# Substitutions in a nanobody against a Sphingomonas phage-related protein

The starting design is a nanobody modelled against a phage-related protein from Sphingomonas, with its CDR3 loop running alongside a target strand.

Target sequence: MAQFPTQPVLSRGESPSLFDRVLEDNTVKSDTEGGYEFRRPRFTRARRITFTTGFIALPHADYQTIMAFEAAHTRSLPFTYFDYLHGTFHQVRFDEVKTKYVGVGRNRMWDITIKMTEV

Starting nanobody: QVQLVESGGGLVQAGGSLRLSCAVSGRIDSDDYFGWFRQAPGKEREFVATINWEDGLTLYADSVKGRFTISRDTAKNMVFLQMNSLKIEDTALYYCAVYGPDEDDEGYSRYEPAYWGQGTQVTVSS

Every structure and every statement about binding here comes from computation, not experiment. Numbering is sequential along each chain, and residues belong to the nanobody unless marked as the target's.

In CDR3, S109 and Y111 form backbone-to-backbone hydrogen bonds with target Q91 and F89, respectively. Between them, R110 makes a salt bridge with target E118 and a hydrogen bond to the backbone of target R47. Y99 hydrogen-bonds to the backbone of target G87. Two aromatic rings organize much of the packing: target F89 meets Y33, L59, Y99 and Y111, while target F82 meets F47, T50 and L59.

Each mutant is compared with the parent, meaning the best design so far. Its substitutions carry forward only if it becomes the new parent.

## T58Y

With T58Y in CDR2, predicted binding is essentially unchanged. Threonine has no stable contact, whereas Y58 pairs its backbone with that of target Q7 and lies against target Q7 and P8. Other contacts form too, but F47 leaves target H86 and L59 leaves target F89, so gains and losses may cancel.

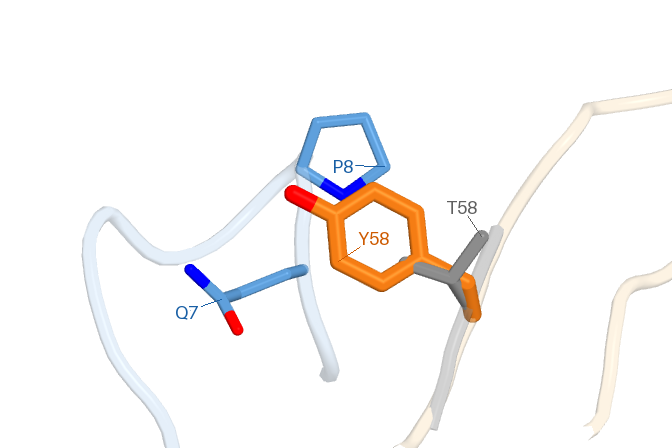
T58Y beside target Q7 and P8, with the parent overlaid on the new pose, the old side chain gray, the new one orange and target residues blue. Dashes in these pictures mark polar contacts in a single prediction; a bond that most other predictions lack is treated as absent in the text.

## T50E/L59S

Predicted binding is much weaker for T50E/L59S. In the parent, both CDR2 residues touch target F82, and L59 also reaches target F89. The mutant cannot be placed reliably. A charged glutamate and a small polar serine are probably poor partners for these nonpolar rings, although their effects cannot be separated.

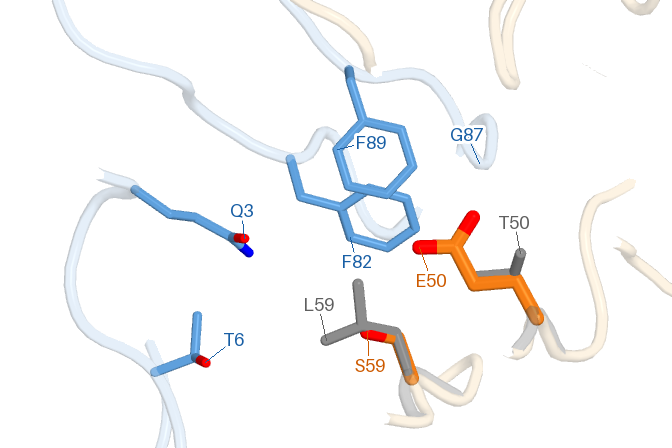
T50E/L59S overlaid on the parent's pose, near target F82, G87 and F89.

## Y33M/S109Q

The Y33M/S109Q mutant has far weaker predicted binding, and its position on the target is uncertain. It removes a CDR1 ring from target F89 and enlarges the residue paired with target Q91. Glutamine retains the backbone groups needed for pairing, so crowding or lost aromatic packing may be responsible.

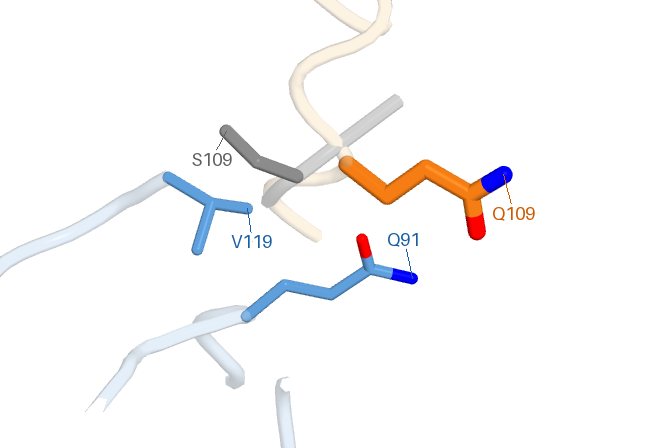
S109Q with target Q91 and V119.

## L59I

L59I leaves predicted binding about level. Isoleucine covers target F82 and F89 as leucine does, though F47 loses its contact with target H86. The position appears to tolerate different branching in an aliphatic side chain. The starting design remains the parent.

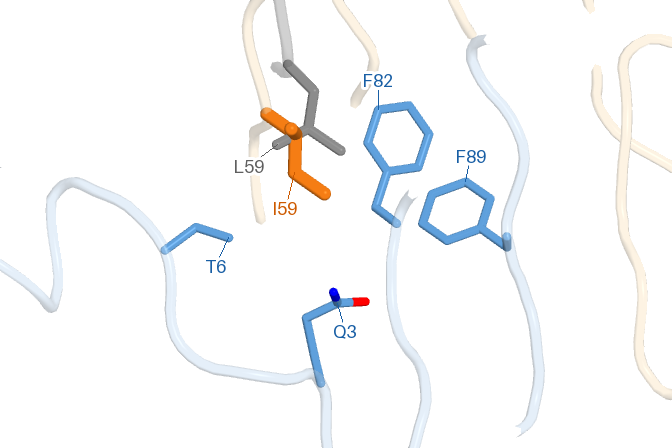
L59I among target Q3, T6, F82 and F89.

## Y33T/Y111W

Combining Y33T with Y111W makes predicted binding much weaker. Both tyrosines rest against target F89 in the parent, and no dependable pose emerges once they are replaced. Threonine may leave a gap, or tryptophan may be too bulky for the strand pairing at position 111.

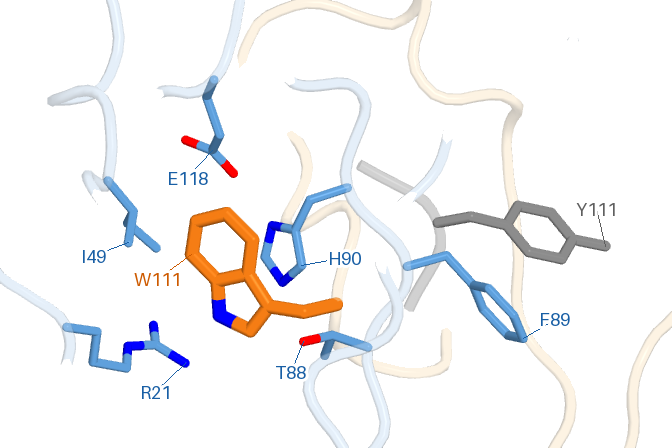
Y111W overlaid on the parent's pose, near target T88, F89 and H90.

## D104G

D104G makes little difference to predicted binding. This CDR3 aspartate only grazes target A46, and glycine has no lasting contact. The side chain seems to contribute little to the interface.

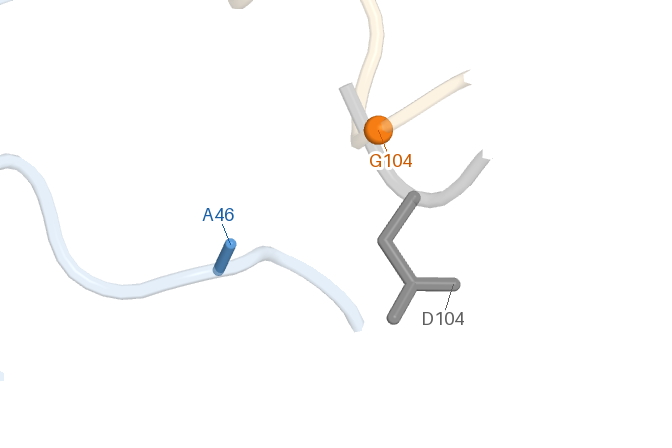
D104G near target A46.

## L57N/Y111L

Predicted binding is stronger with L57N/Y111L, which becomes the parent. L57 has no consistent contact, and N57 merely brushes target Q3. L111 preserves the tyrosine's backbone hydrogen bond and packing with target F89, and T50 now reaches that ring too.

Position 111 therefore needs no aromatic ring to make these contacts. The smaller leucine may let its neighbors settle around target F89, but neither substitution is tested alone, so the gain belongs to the pair.

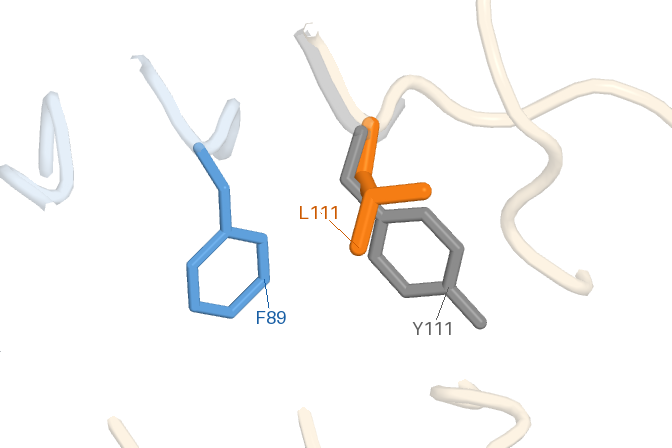
Y111L beside target F89.

## Y33W

Adding Y33W gives stronger predicted binding, and the substitution is carried forward. Both the old and new rings lie against target F89. The contact partner is unchanged and does not itself explain the gain, though tryptophan's broader surface plausibly covers it better.

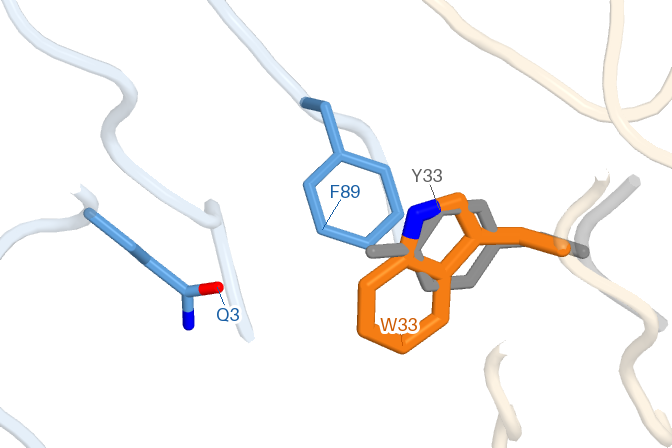
Y33W with target Q3 and F89.

## Y108N/S109A

For Y108N/S109A, predicted binding is far weaker. In the current parent, Y108 hydrogen-bonds to the backbone of target A46 and touches target A46, R48, E118 and V119, while S109 pairs with target Q91. The mutant has no trustworthy pose. It gives up both a large ring and the serine hydroxyl, and this result alone cannot show which loss matters.

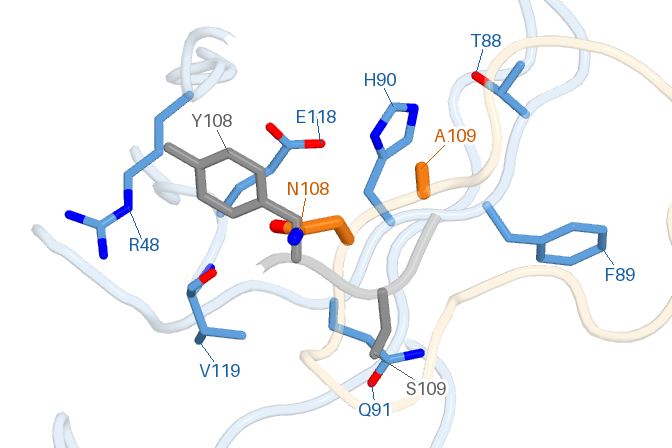
Y108N/S109A overlaid on the parent's pose, near target R48, Q91, E118 and V119.

## L59F/Y99F

L59F/Y99F yields much weaker predicted binding. F59 retains leucine's contacts with target T6, F82 and F89 and adds target Q3. F99 still rests on target G87 and F89 but, lacking a hydroxyl, loses the hydrogen bond to the backbone of target G87.

Elsewhere, K65 loses a hydrogen bond to target Q7, and S109 stops packing against target Q91. The missing hydroxyl, the extra bulk at position 59, or both may unsettle the fit.

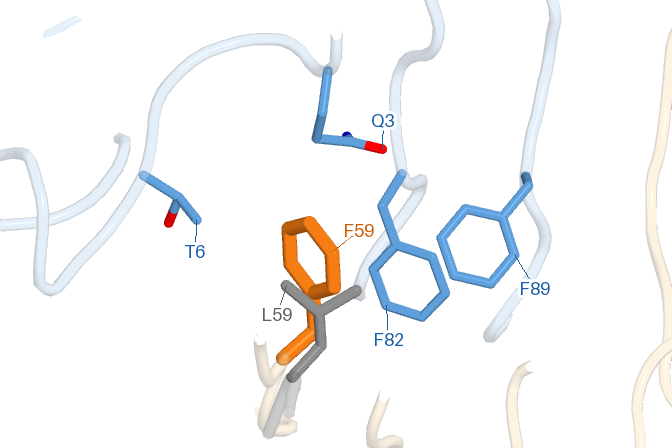
L59F among target Q3, T6, F82 and F89.

## Y108D

Predicted binding holds roughly steady with Y108D, and the parent is retained. Aspartate gives up the tyrosine's hydrogen bond and broad packing for a glancing contact with target Q91. Those interactions thus appear dispensable. This casts suspicion on S109A in the earlier pair, although aspartate and asparagine need not behave alike at position 108.

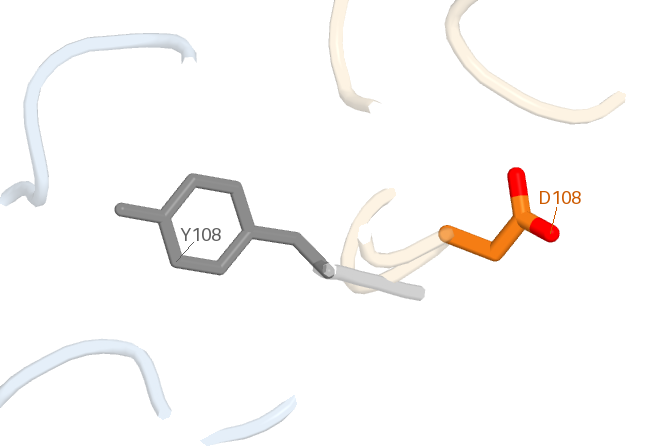
Y108D with the parent overlaid on the new pose and no target residue close enough to draw.

## D104N

D104N has no appreciable effect on predicted binding. Asparagine skims target A46 just as aspartate does, while R110 loses its packing against target I49. Together with D104G, this suggests that the negative charge here is unimportant.

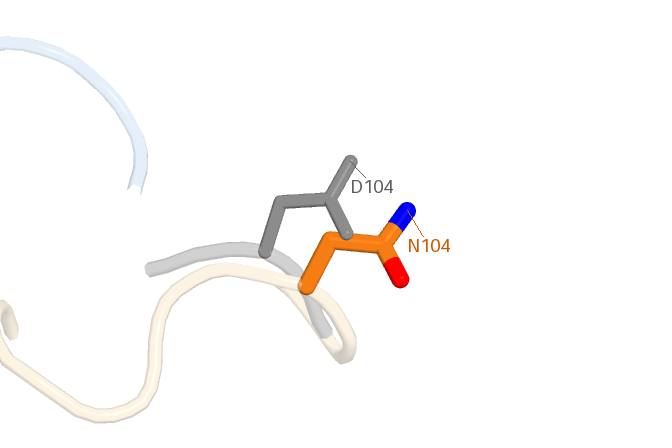
D104N, with no target residue near enough to show.

## L59Y/R110K

With L59Y/R110K, predicted binding becomes much weaker. Y59 keeps leucine's partners and gains a hydrogen bond to target Q3. K110, however, loses arginine's salt bridge with target E118 and its hydrogen bond to the backbone of target R47, and sits near the like charge of target R21.

Lysine conserves charge but lacks arginine's flat, branched array of hydrogen-bond donors, which may explain the loss. The ring at position 59 could also contribute: as in the mutant containing F59, S109 no longer packs against target Q91.

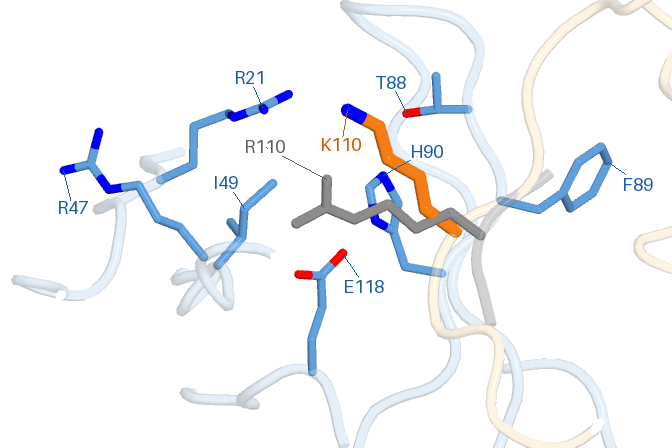
R110K with target R21, R47, H90 and E118.

## Y99F/S109L

Far weaker predicted binding follows from Y99F/S109L, for which no reliable complex is modelled. Phenylalanine lacks the hydroxyl that bonds to target G87, and leucine adds bulk where serine pairs with target Q91. Either could disturb how CDR3 meets the strand.

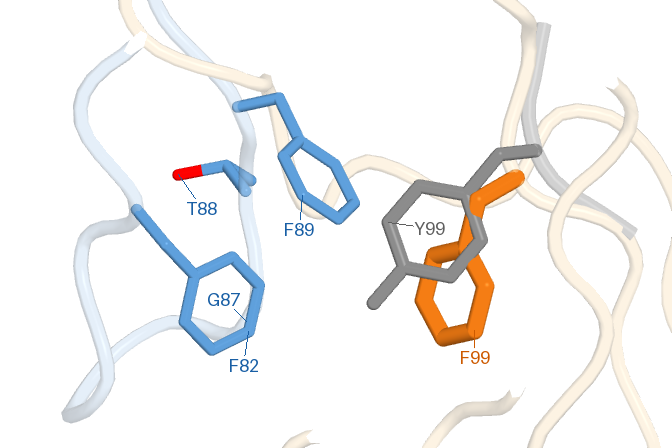
Y99F overlaid on the parent's pose, near target F82, G87 and F89.

## Y99D/L111V

The Y99D/L111V mutant is also much weaker in predicted binding, and its pose is unresolved. Both original residues contact target F89. Aspartate would put a charge beside that ring and probably fall short of target G87, while valine offers less reach than leucine.

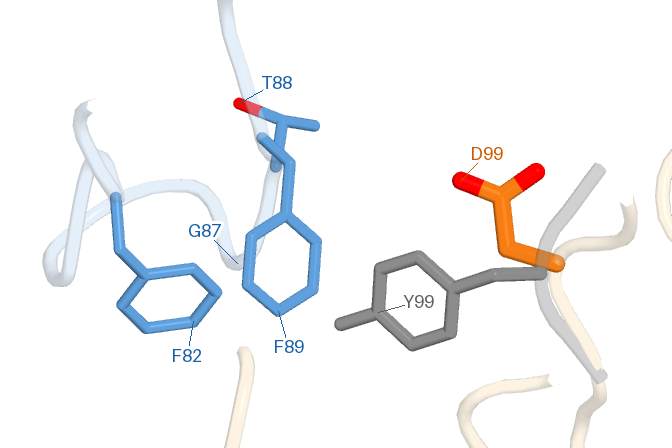
Y99D overlaid on the parent's pose, beside target G87, T88 and F89.

## T58Y/L59V

T58Y/L59V makes predicted binding stronger and becomes the parent. Unlike threonine, Y58 forms a backbone hydrogen bond with target Q7 and lies against target Q7 and P8. V59 keeps target T6 and F82 but releases target F89. W33 gains contact with target Q3, F47 with target Y84 and D62 with target P16, while K65 loses its bond to target Q7.

T58Y alone makes no real difference in the starting design. The gain here may come from valine, from the combination, or from the substitutions already in the parent making Y58 more useful.

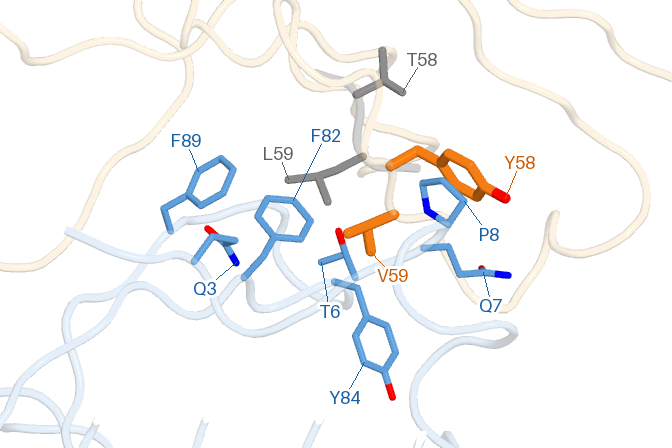
T58Y/L59V with target T6, Q7, P8 and F82.

## Y58R/Y99L

Predicted binding is far weaker for Y58R/Y99L, which cannot be positioned with confidence. Arginine replaces the ring beside target Q7 and P8 with a flexible, charged chain. Leucine removes both the hydroxyl bonded to target G87 and the ring against target F82 and F89. Either change could account for the decline.

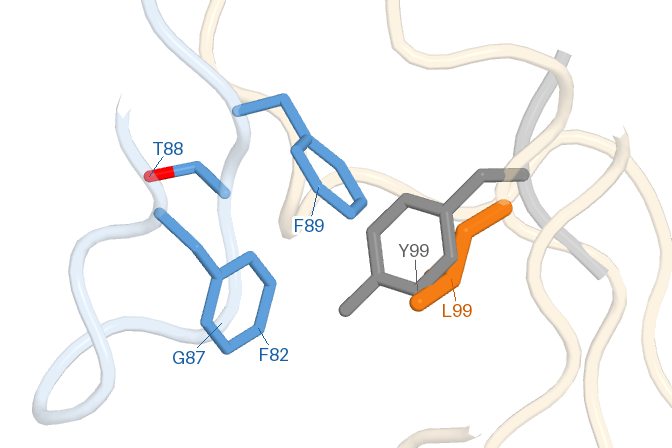
Y99L overlaid on the parent's pose, near target F82, G87 and F89.

## Y33W/L57N/T58Y/L59V/Y111L

The best design overall carries these five substitutions. Its predicted binding is much stronger than that of the starting nanobody, and its interface is modelled with confidence.

Final sequence: QVQLVESGGGLVQAGGSLRLSCAVSGRIDSDDWFGWFRQAPGKEREFVATINWEDGNYVYADSVKGRFTISRDTAKNMVFLQMNSLKIEDTALYYCAVYGPDEDDEGYSRLEPAYWGQGTQVTVSS

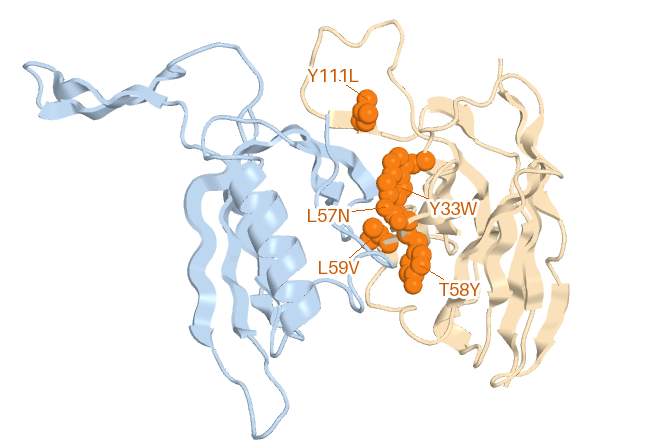
The final complex, with the target pale blue, the nanobody pale orange and side chains that differ from the start as orange spheres.

## What the target asks of a binder

The predictions favor nonpolar cover over target F82 and F89, combined with hydrogen bonds to the target backbone. W33, Y99 and L111 surround target F89, while F47, T50, V59 and Y99 meet target F82. Tryptophan at 33 is the only substitution that improves predicted binding when made alone. Leucine suffices at 111, and position 59 suits an aliphatic side chain. Alongside V59, Y58 extends the interface to target Q7 and P8.

The favored polar anchors are tyrosine at 99, whose hydroxyl reaches target G87, a small serine at 109, paired with target Q91, and arginine at 110, which engages target E118 and the backbone of target R47. Every mutant altering one of these has much weaker predicted binding, although each also carries a second substitution.

With the same caveat, the predictions discourage serine or aromatic rings at 59, glutamate at 50 and nonaromatic residues at 33. Position 104 tolerates glycine or asparagine, and 108 tolerates aspartate, without benefit. The favored binder keeps Y99, S109 and R110 and adjusts the size and shape of the packing residues around them.